Designing a minibinder against a Bacillaceae head-tail adaptor protein

A phenylalanine on one of the target's strands marked out this site, offering a hydrophobic surface with a glutamate and arginines nearby. The target was a head-tail adaptor protein from Bacillaceae, and the binder was a helical minibinder of 67 residues. All structures and binding outcomes here were computed, not measured.

Target sequence: MNPAKLDCRVEIGQNKSIKNPETKLNEMVWIPFHSCWAERYEPTGRALFEAAVSHLENEVFFNIRPKDGITPGMLLKYKGEEYTIGPVRYGTRKKNLTSLQCRRVD

Starting binder: GMSVEEAFAILIYVIQRYRRNGRLSDAEYREAERILREFAGRDLEDDEYYVFMMFERYLREAREAQQ

Folding the sequences together gives this model.
């Protein structure tokens, strides 16, 4: 991986439902797991895929230095945007990275 | 061997059949998975690689939705 391409600051974590003791209502609380620099990659060939499937979802790949413990369903935050992490791949084509296949949330 | 363009055409055809029929057969999924596995080992351009990963996720989700 070219370190100069790691120019996006991301925070990975998950929301947990926790009961507010004052209101007795459940609240979603952000639990951070990892913050790091990432390469943000939006495939230019995505139009071919989207034409075939007619989806509105945008898939974005975030490539980071190797990191254990990231699991599908966790969230990634970048510049006020939020992404759901799907498949987590490491050691496939580029041995010293973890690749996060993400979909943007609203 | 099969070219990237031929592989994309087959994967698109499988998806179109799935969308038309509402079901993805085990045989169709296995064929698509075989193609995806073959190309995962190739030295692809980044854009090609990521598009294959989008196909793989879509087809996996479609299969899981049927179980």
């Amino acid at each position: 991986m070219n370190p100069a391409k790691l120019d996006c600051r991301v925070e990975i974590g998950q929301n947990k439902s926790i009961k507010n003791p004052e209101t007795k209502l459940n609240e979603m609380v952000w639990i951070p797991f990892h913050s790091c620099w990432a390469e943000r990659y939006e495939p230019t060939g995505r139009a071919l895929f989207e034409a075939a499937v007619s989806h509105l979802e945008n898939e974005v790949f975030f490539n980071i230095r190797p990191k254990d413990g990231i699991t599908p369903g966790m969230l990634l935050k970048y510049k006020g945007e939020e992404y759901t992490i799907g498949p987590v791949r490491y050691g496939t084509r580029k041995k010293n990275l973890t690749s996060l296949q993400c979909r943007r949330v609203d | 061997g099969m070219s990237v363009e031929e592989a994309f055409a087959i994967l698109i055809y499988v998806i179109q059949r799935y969308r038309r029929n509402g079901r993805l057969s085990d045989a169709e999924y296995r064929e698509a998975e075989r193609i995806l596995r073959e190309f995962a080992g190739r030295d692809l351009e980044d854009d090609e690689y990521y598009v294959f990963m989008m196909f793989e996720r879509y087809l996996r989700e479609a299969r899981e939705a049927q179980q």

The binder's helix 3 initially lay across that phenylalanine, F61, while helix 1 touched the target's L48, A52 and V53. Each variant was built from, and compared with, the best design so far, called the working design. All edits refer to binder residues.

1. Introduced into this binder, Q16E/Y50K/M54I/R57W was a predicted improvement and became the working design. In helix 3, R57 had paired with the target's E59 but sat near the like-charged R103. W57 lay against the target's E59, G86, P87 and Q101 to R103, plausibly trading repulsion for broad ring contact. Binder K50 and I54 still touched the target's F61, though K50 lacked tyrosine's hydrogen bond to N63. Binder E16 made no steady contact. The pose also shifted, and no single edit could be credited.

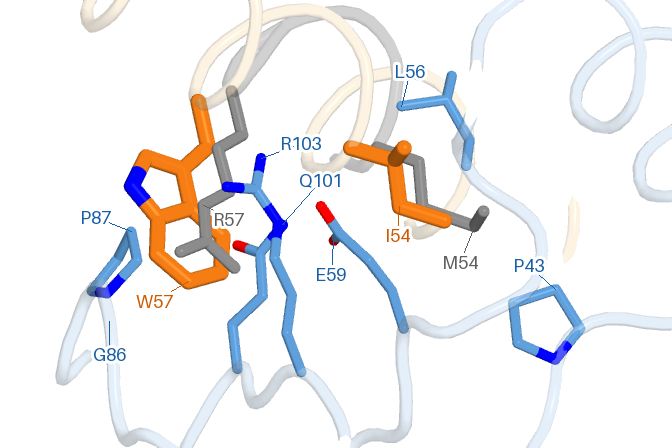
R57W and M54I near the target's E59, P87 and R103, with old side chains gray, new ones orange and target residues blue. The close-ups each come from a single predicted structure, whose polar contacts are dashed; only those that persist from model to model count as bonds in the text.

2. D46E/M53Y was expected to improve binding, and both edits were kept. Binder Y53 retained methionine's contacts with the target's F61, R89 and Q101, where a ring may suit the aromatic and arginine surfaces. Binder E46 gave up salt bridges to the target's R93 and K95, settling against Y41 near the like-charged E39. Elsewhere, binder E16 gained a hydrogen bond to the target's H55.

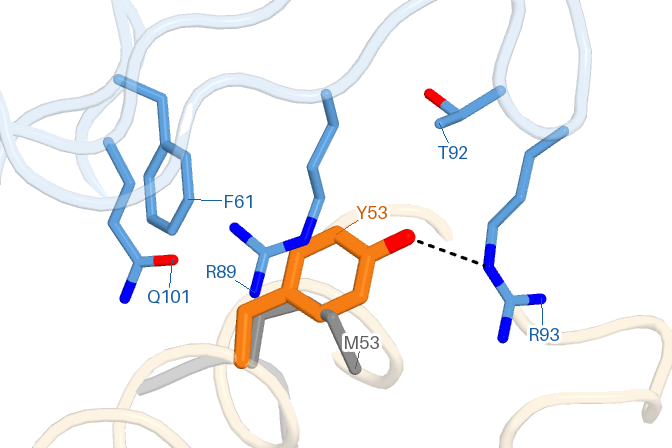
M53Y beside the target's F61, R89 and Q101.

3. In our computational screen, F8S/R19M/E46D/I54R was predicted to weaken binding greatly, and no reliable pose emerged. Binder F8 had touched the target's L48 and F49, R19 had hydrogen-bonded to H55, and I54 had rested against L56, E59 and F61. Putting a charge into that largely hydrophobic spot may have hurt, but the edits were not separated.

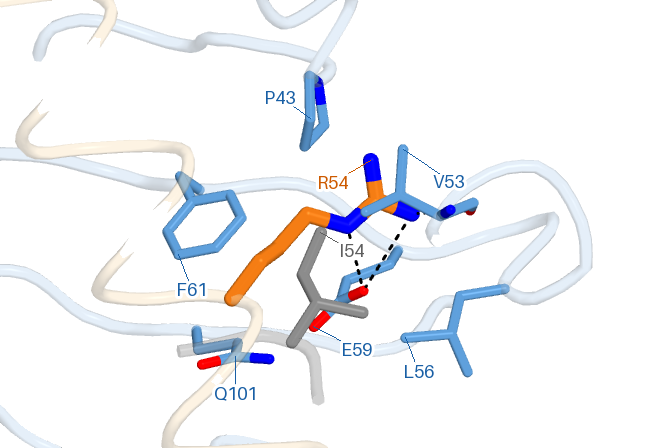
I54R near the target's L56, E59 and F61.

4. The modelled interaction between the target and the F8H/D47A/E48D/K50L variant suffered badly. The binder moved to a different pose, near the target's Q14, K16 and G73. Alanine could not reproduce the side-chain hydrogen bond from binder D47 to the target's Y41, which may have helped hold the earlier placement.

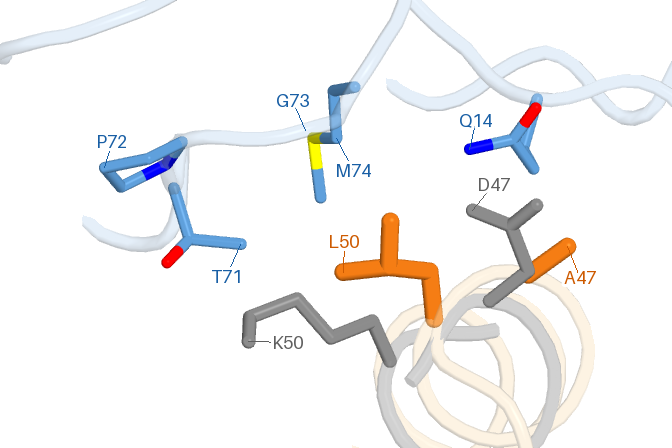
K50L and D47A near the target's Q14 and G73, with the old binder laid onto the new pose.

5. F8I/L44W was a predicted setback for binding. In the binder's loop, W44 reached the target's R89, T92, L97 and S99, whereas leucine had only grazed R93. However, the pose shifted, binder I8 lacked phenylalanine's contacts with the target's L48 and F49, and hydrogen bonds to H55 and R93 disappeared. The added contact apparently did not cover those losses.

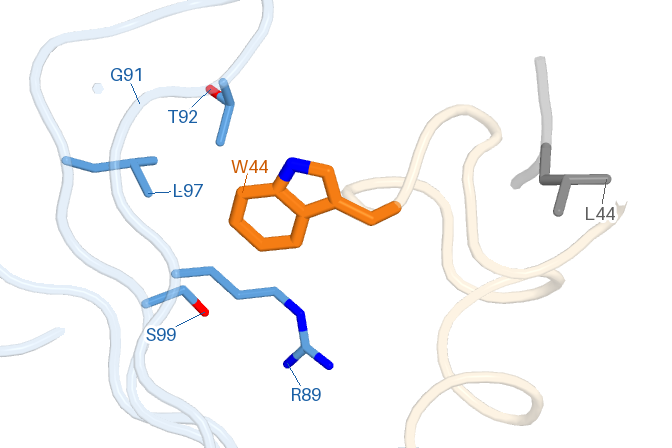
L44W near the target's R89, T92 and L97, with the old binder laid onto the new pose.

6. F8R/E46D/K50M/E56M was expected to weaken binding sharply, and it could not be placed with confidence. Methionine could not replace binder E56's salt bridge to the target's R89, and binder R8 put a charge where phenylalanine had met L48 and F49. Either could have contributed.

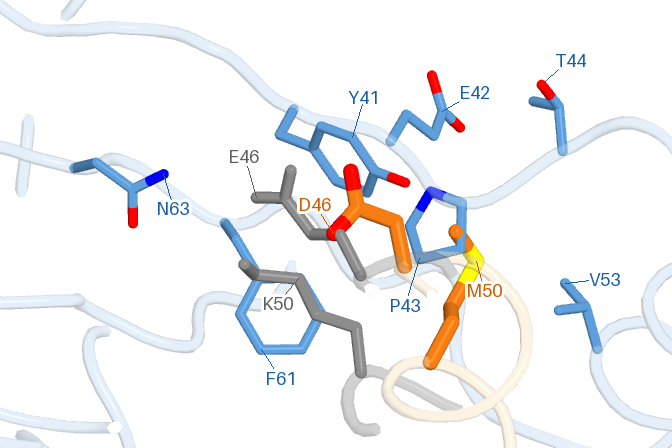
K50M and E46D near the target's Y41, F61 and N63, with the variant laid onto the earlier design's pose.

7. E46Q alone was predicted to weaken binding greatly, leaving no dependable pose. Binder E46 had touched the target's Y41 and sat near E39, so removing its charge might have seemed harmless. Those contacts did not explain the result, though attraction to the target's nearby basic loop may have mattered.

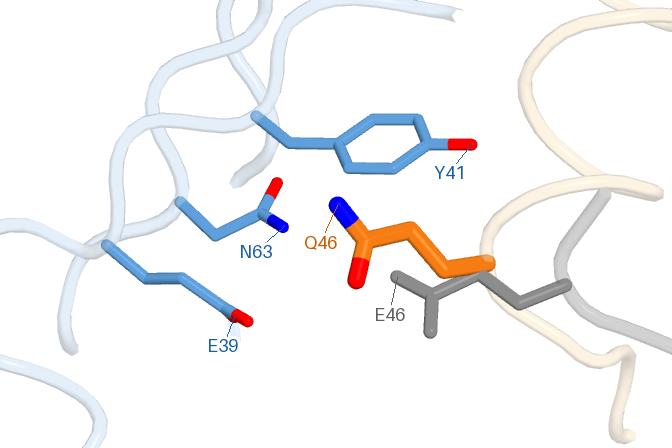
E46Q beside the target's E39, Y41 and N63.

8. The computed interaction with the I15S/R42D/E45W/E46I variant suffered severely, with no convincing pose. Binder I15 had contacted the target's L56, R42 had bonded through its backbone to R93, and E45 had lacked a steady partner. The variant again removed the acid at binder position 46, perhaps enough by itself given variant 7.

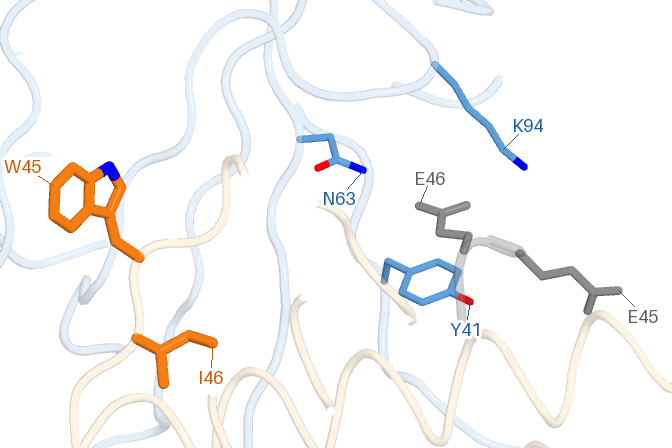
E45W and E46I near the target's Y41 and K94, with the variant laid onto the earlier design's pose.

9. Introduced together, R19Y/D47E/K50L/E56Q was a major predicted setback, and its placement was uncertain. Binder Q56 lacked the charge to pair with the target's R89, while the longer E47 may have fitted poorly against Y41. Binder R19's hydrogen bonds to the target's H55 were also at stake.

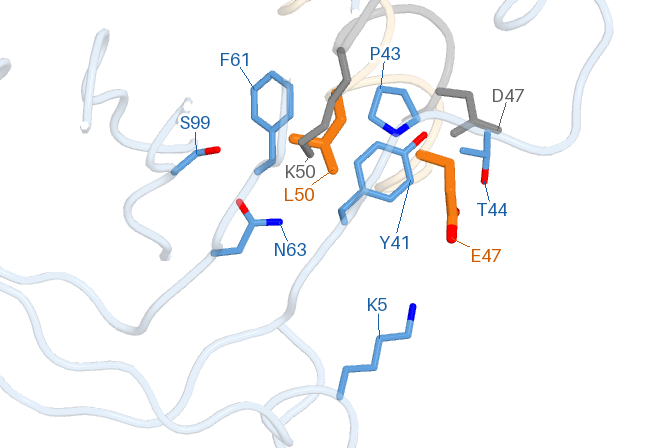
K50L and D47E near the target's Y41, P43 and F61.

10. W57H was expected to weaken binding drastically, and no trustworthy pose remained. Binder W57 had spanned the target's E59, G86, P87, Q101 and R103. Histidine is smaller and more polar, and probably could not cover that surface. As a lone edit, it gave direct evidence that this position mattered.

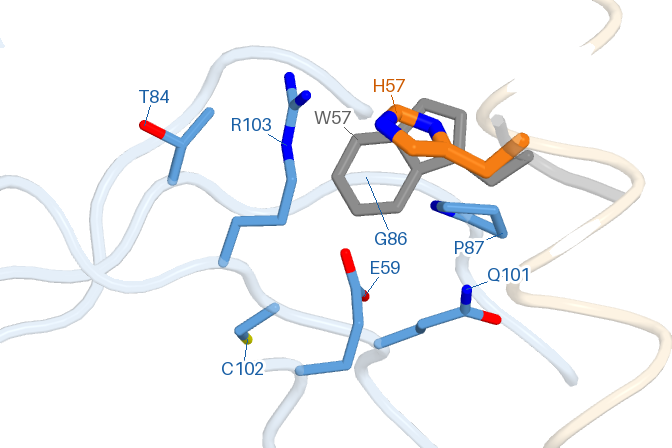
W57H beside the target's G86, P87, Q101 and R103.

11. In our screen, E5A/I15V/V51I/Y58R was predicted to strengthen binding and became the working design. Binder Y58 had rested against the target's L56, whereas R58 hydrogen-bonded to H55 and formed a salt bridge with E59, despite lying near R103. Binder I51 reached the target's L48 and L56, while A5 and V15 lost contact with those respective leucines. The new contacts from helix 3 plausibly outweighed what helix 1 gave up.

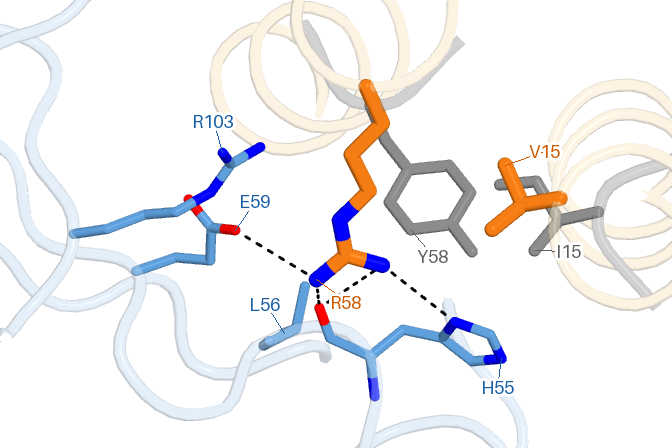
Y58R and I15V near the target's H55, L56 and E59.

12. The predicted interaction with the F55Y variant suffered. Binder F55 had only brushed the target's H55, and Y55 leaned against V53 instead. Binder E16 switched its hydrogen bond from the target's H55 to S54, and A40 lost its backbone bond to R93. The extra hydroxyl seemed to disturb the surrounding fit.

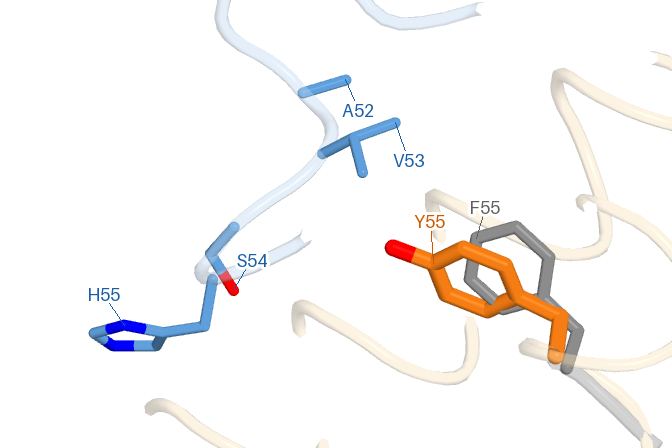
F55Y beside the target's V53, S54 and H55.

13. Y13R, in helix 1, was a predicted improvement and was carried forward. Neither side chain made steady contact with the target, and the only addition was binder K50 approaching the like-charged target K94. The contacts did not explain the gain.

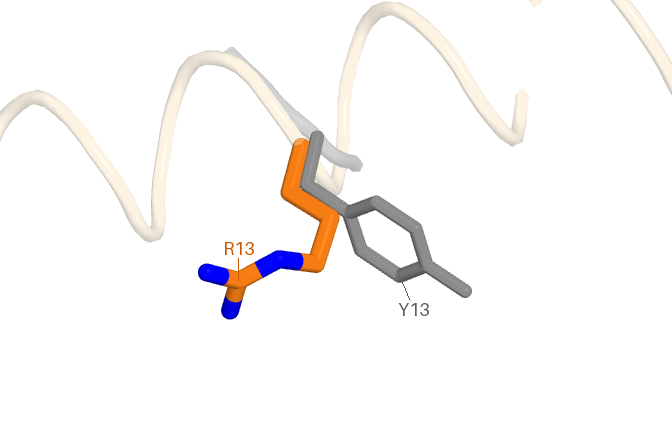
Y13R, with no target residue close enough to be drawn.

14. F8L/Y53T/R58E/E61D was expected to weaken binding greatly, and no pose was well supported. Binder E58 put an acid where arginine had paired with the target's E59, and T53 was probably too short to span F61 and R89. The smaller binder L8 and D61 may also have fallen short of the target's L48 and R103, respectively.

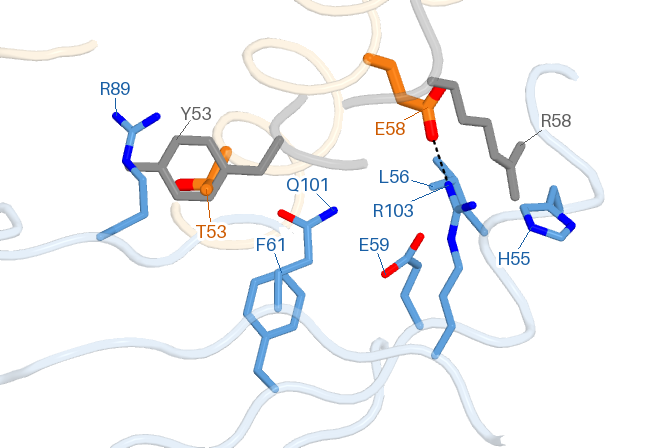
R58E and Y53T near the target's E59, F61 and R89.

15. E16Q/Y53R was predicted to weaken binding substantially. Binder R53 still touched the target's F61 and R89, but placed a positive charge beside R89 and lacked tyrosine's hydrogen bond to T92. Binder Q16 lost glutamate's hydrogen bond to the target's H55. Both edits offered plausible causes.

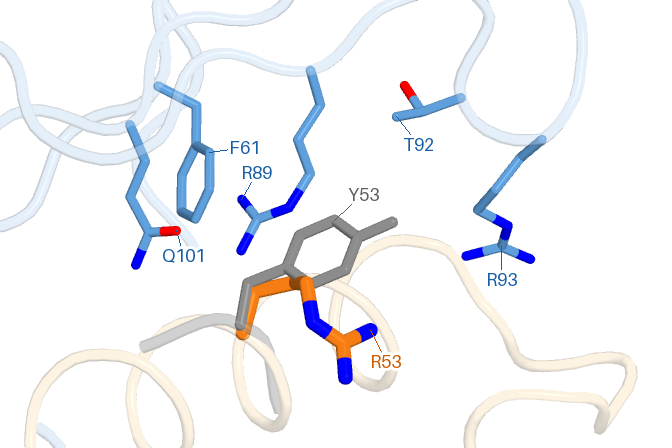
Y53R beside the target's F61, R89 and T92.

16. The modelled interaction with the E46D/I54M/W57R/E61D variant suffered heavily, leaving its position unresolved. Three edits restored starting residues, including binder R57, which had once sat near the target's like-charged R103. Shortening binder E46 and E61 may also have strained their respective salt bridges to the target's K94 and R103.

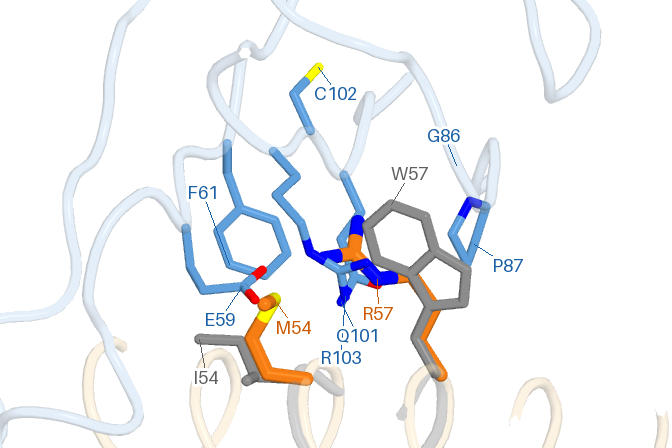
W57R and I54M near the target's E59, F61 and R103, with the variant laid onto the earlier design's pose.

17. D47N/Y53R/F55R/W57F was a large predicted setback, without a credible pose. Binder D47 had hydrogen-bonded to the target's Y41 and the loop from T44 to R46, and neutral asparagine likely accepted those bonds less well. Binder F57 offered a smaller ring, while R53 and R55 added positive charge against an arginine-rich site. Their separate effects were unknown.

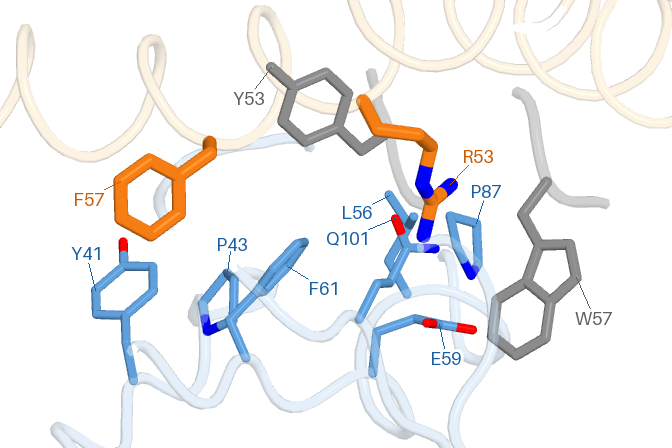
Y53R and W57F near the target's F61, P87 and Q101.

The best design overall was variant 13, with a confidently modelled interface and far better predicted binding than the start. It carried E5A/Y13R/I15V/Q16E/D46E/Y50K/V51I/M53Y/M54I/R57W/Y58R.

Final binder: GMSVAEAFAILIRVVERYRRNGRLSDAEYREAERILREFAGRDLEEDEYKIFYIFEWRLREAREAQQ

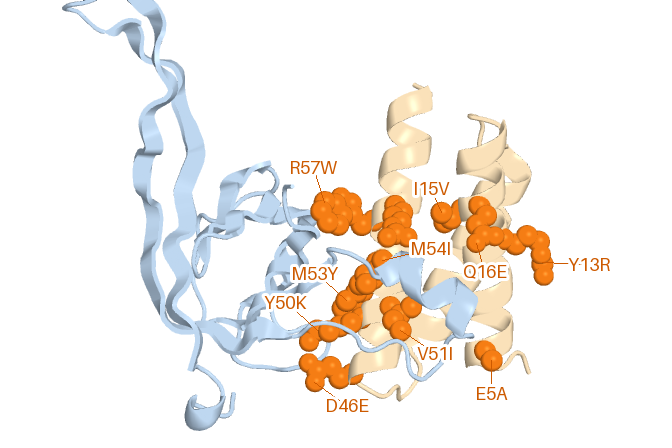
The whole final complex, with the target pale blue, the binder pale orange and side chains that differ from the start as orange spheres.

The predictions favored an interface carried mainly by the binder's helix 3. Single edits supported tryptophan over histidine at 57, against the target's P87 and Q101, glutamate over glutamine at 46, near Y41 and K94, and phenylalanine over tyrosine at 55, beside H55. Arginine at 13 was also favored, for unclear reasons.

Evidence for the other positions came from grouped edits and modelled contacts. It favored binder Y53 and I54 over the target's F61, with hydrophobic F8 and I51 against L48. Around these, binder D47 bonded to the target's T44 loop, E16 to H55, E56 to R89, R58 to E59 and E61 to R103. The predictions argued against shrinking the aromatic side chains, neutralizing or shortening those acids, and putting arginine at binder positions 53 or 54.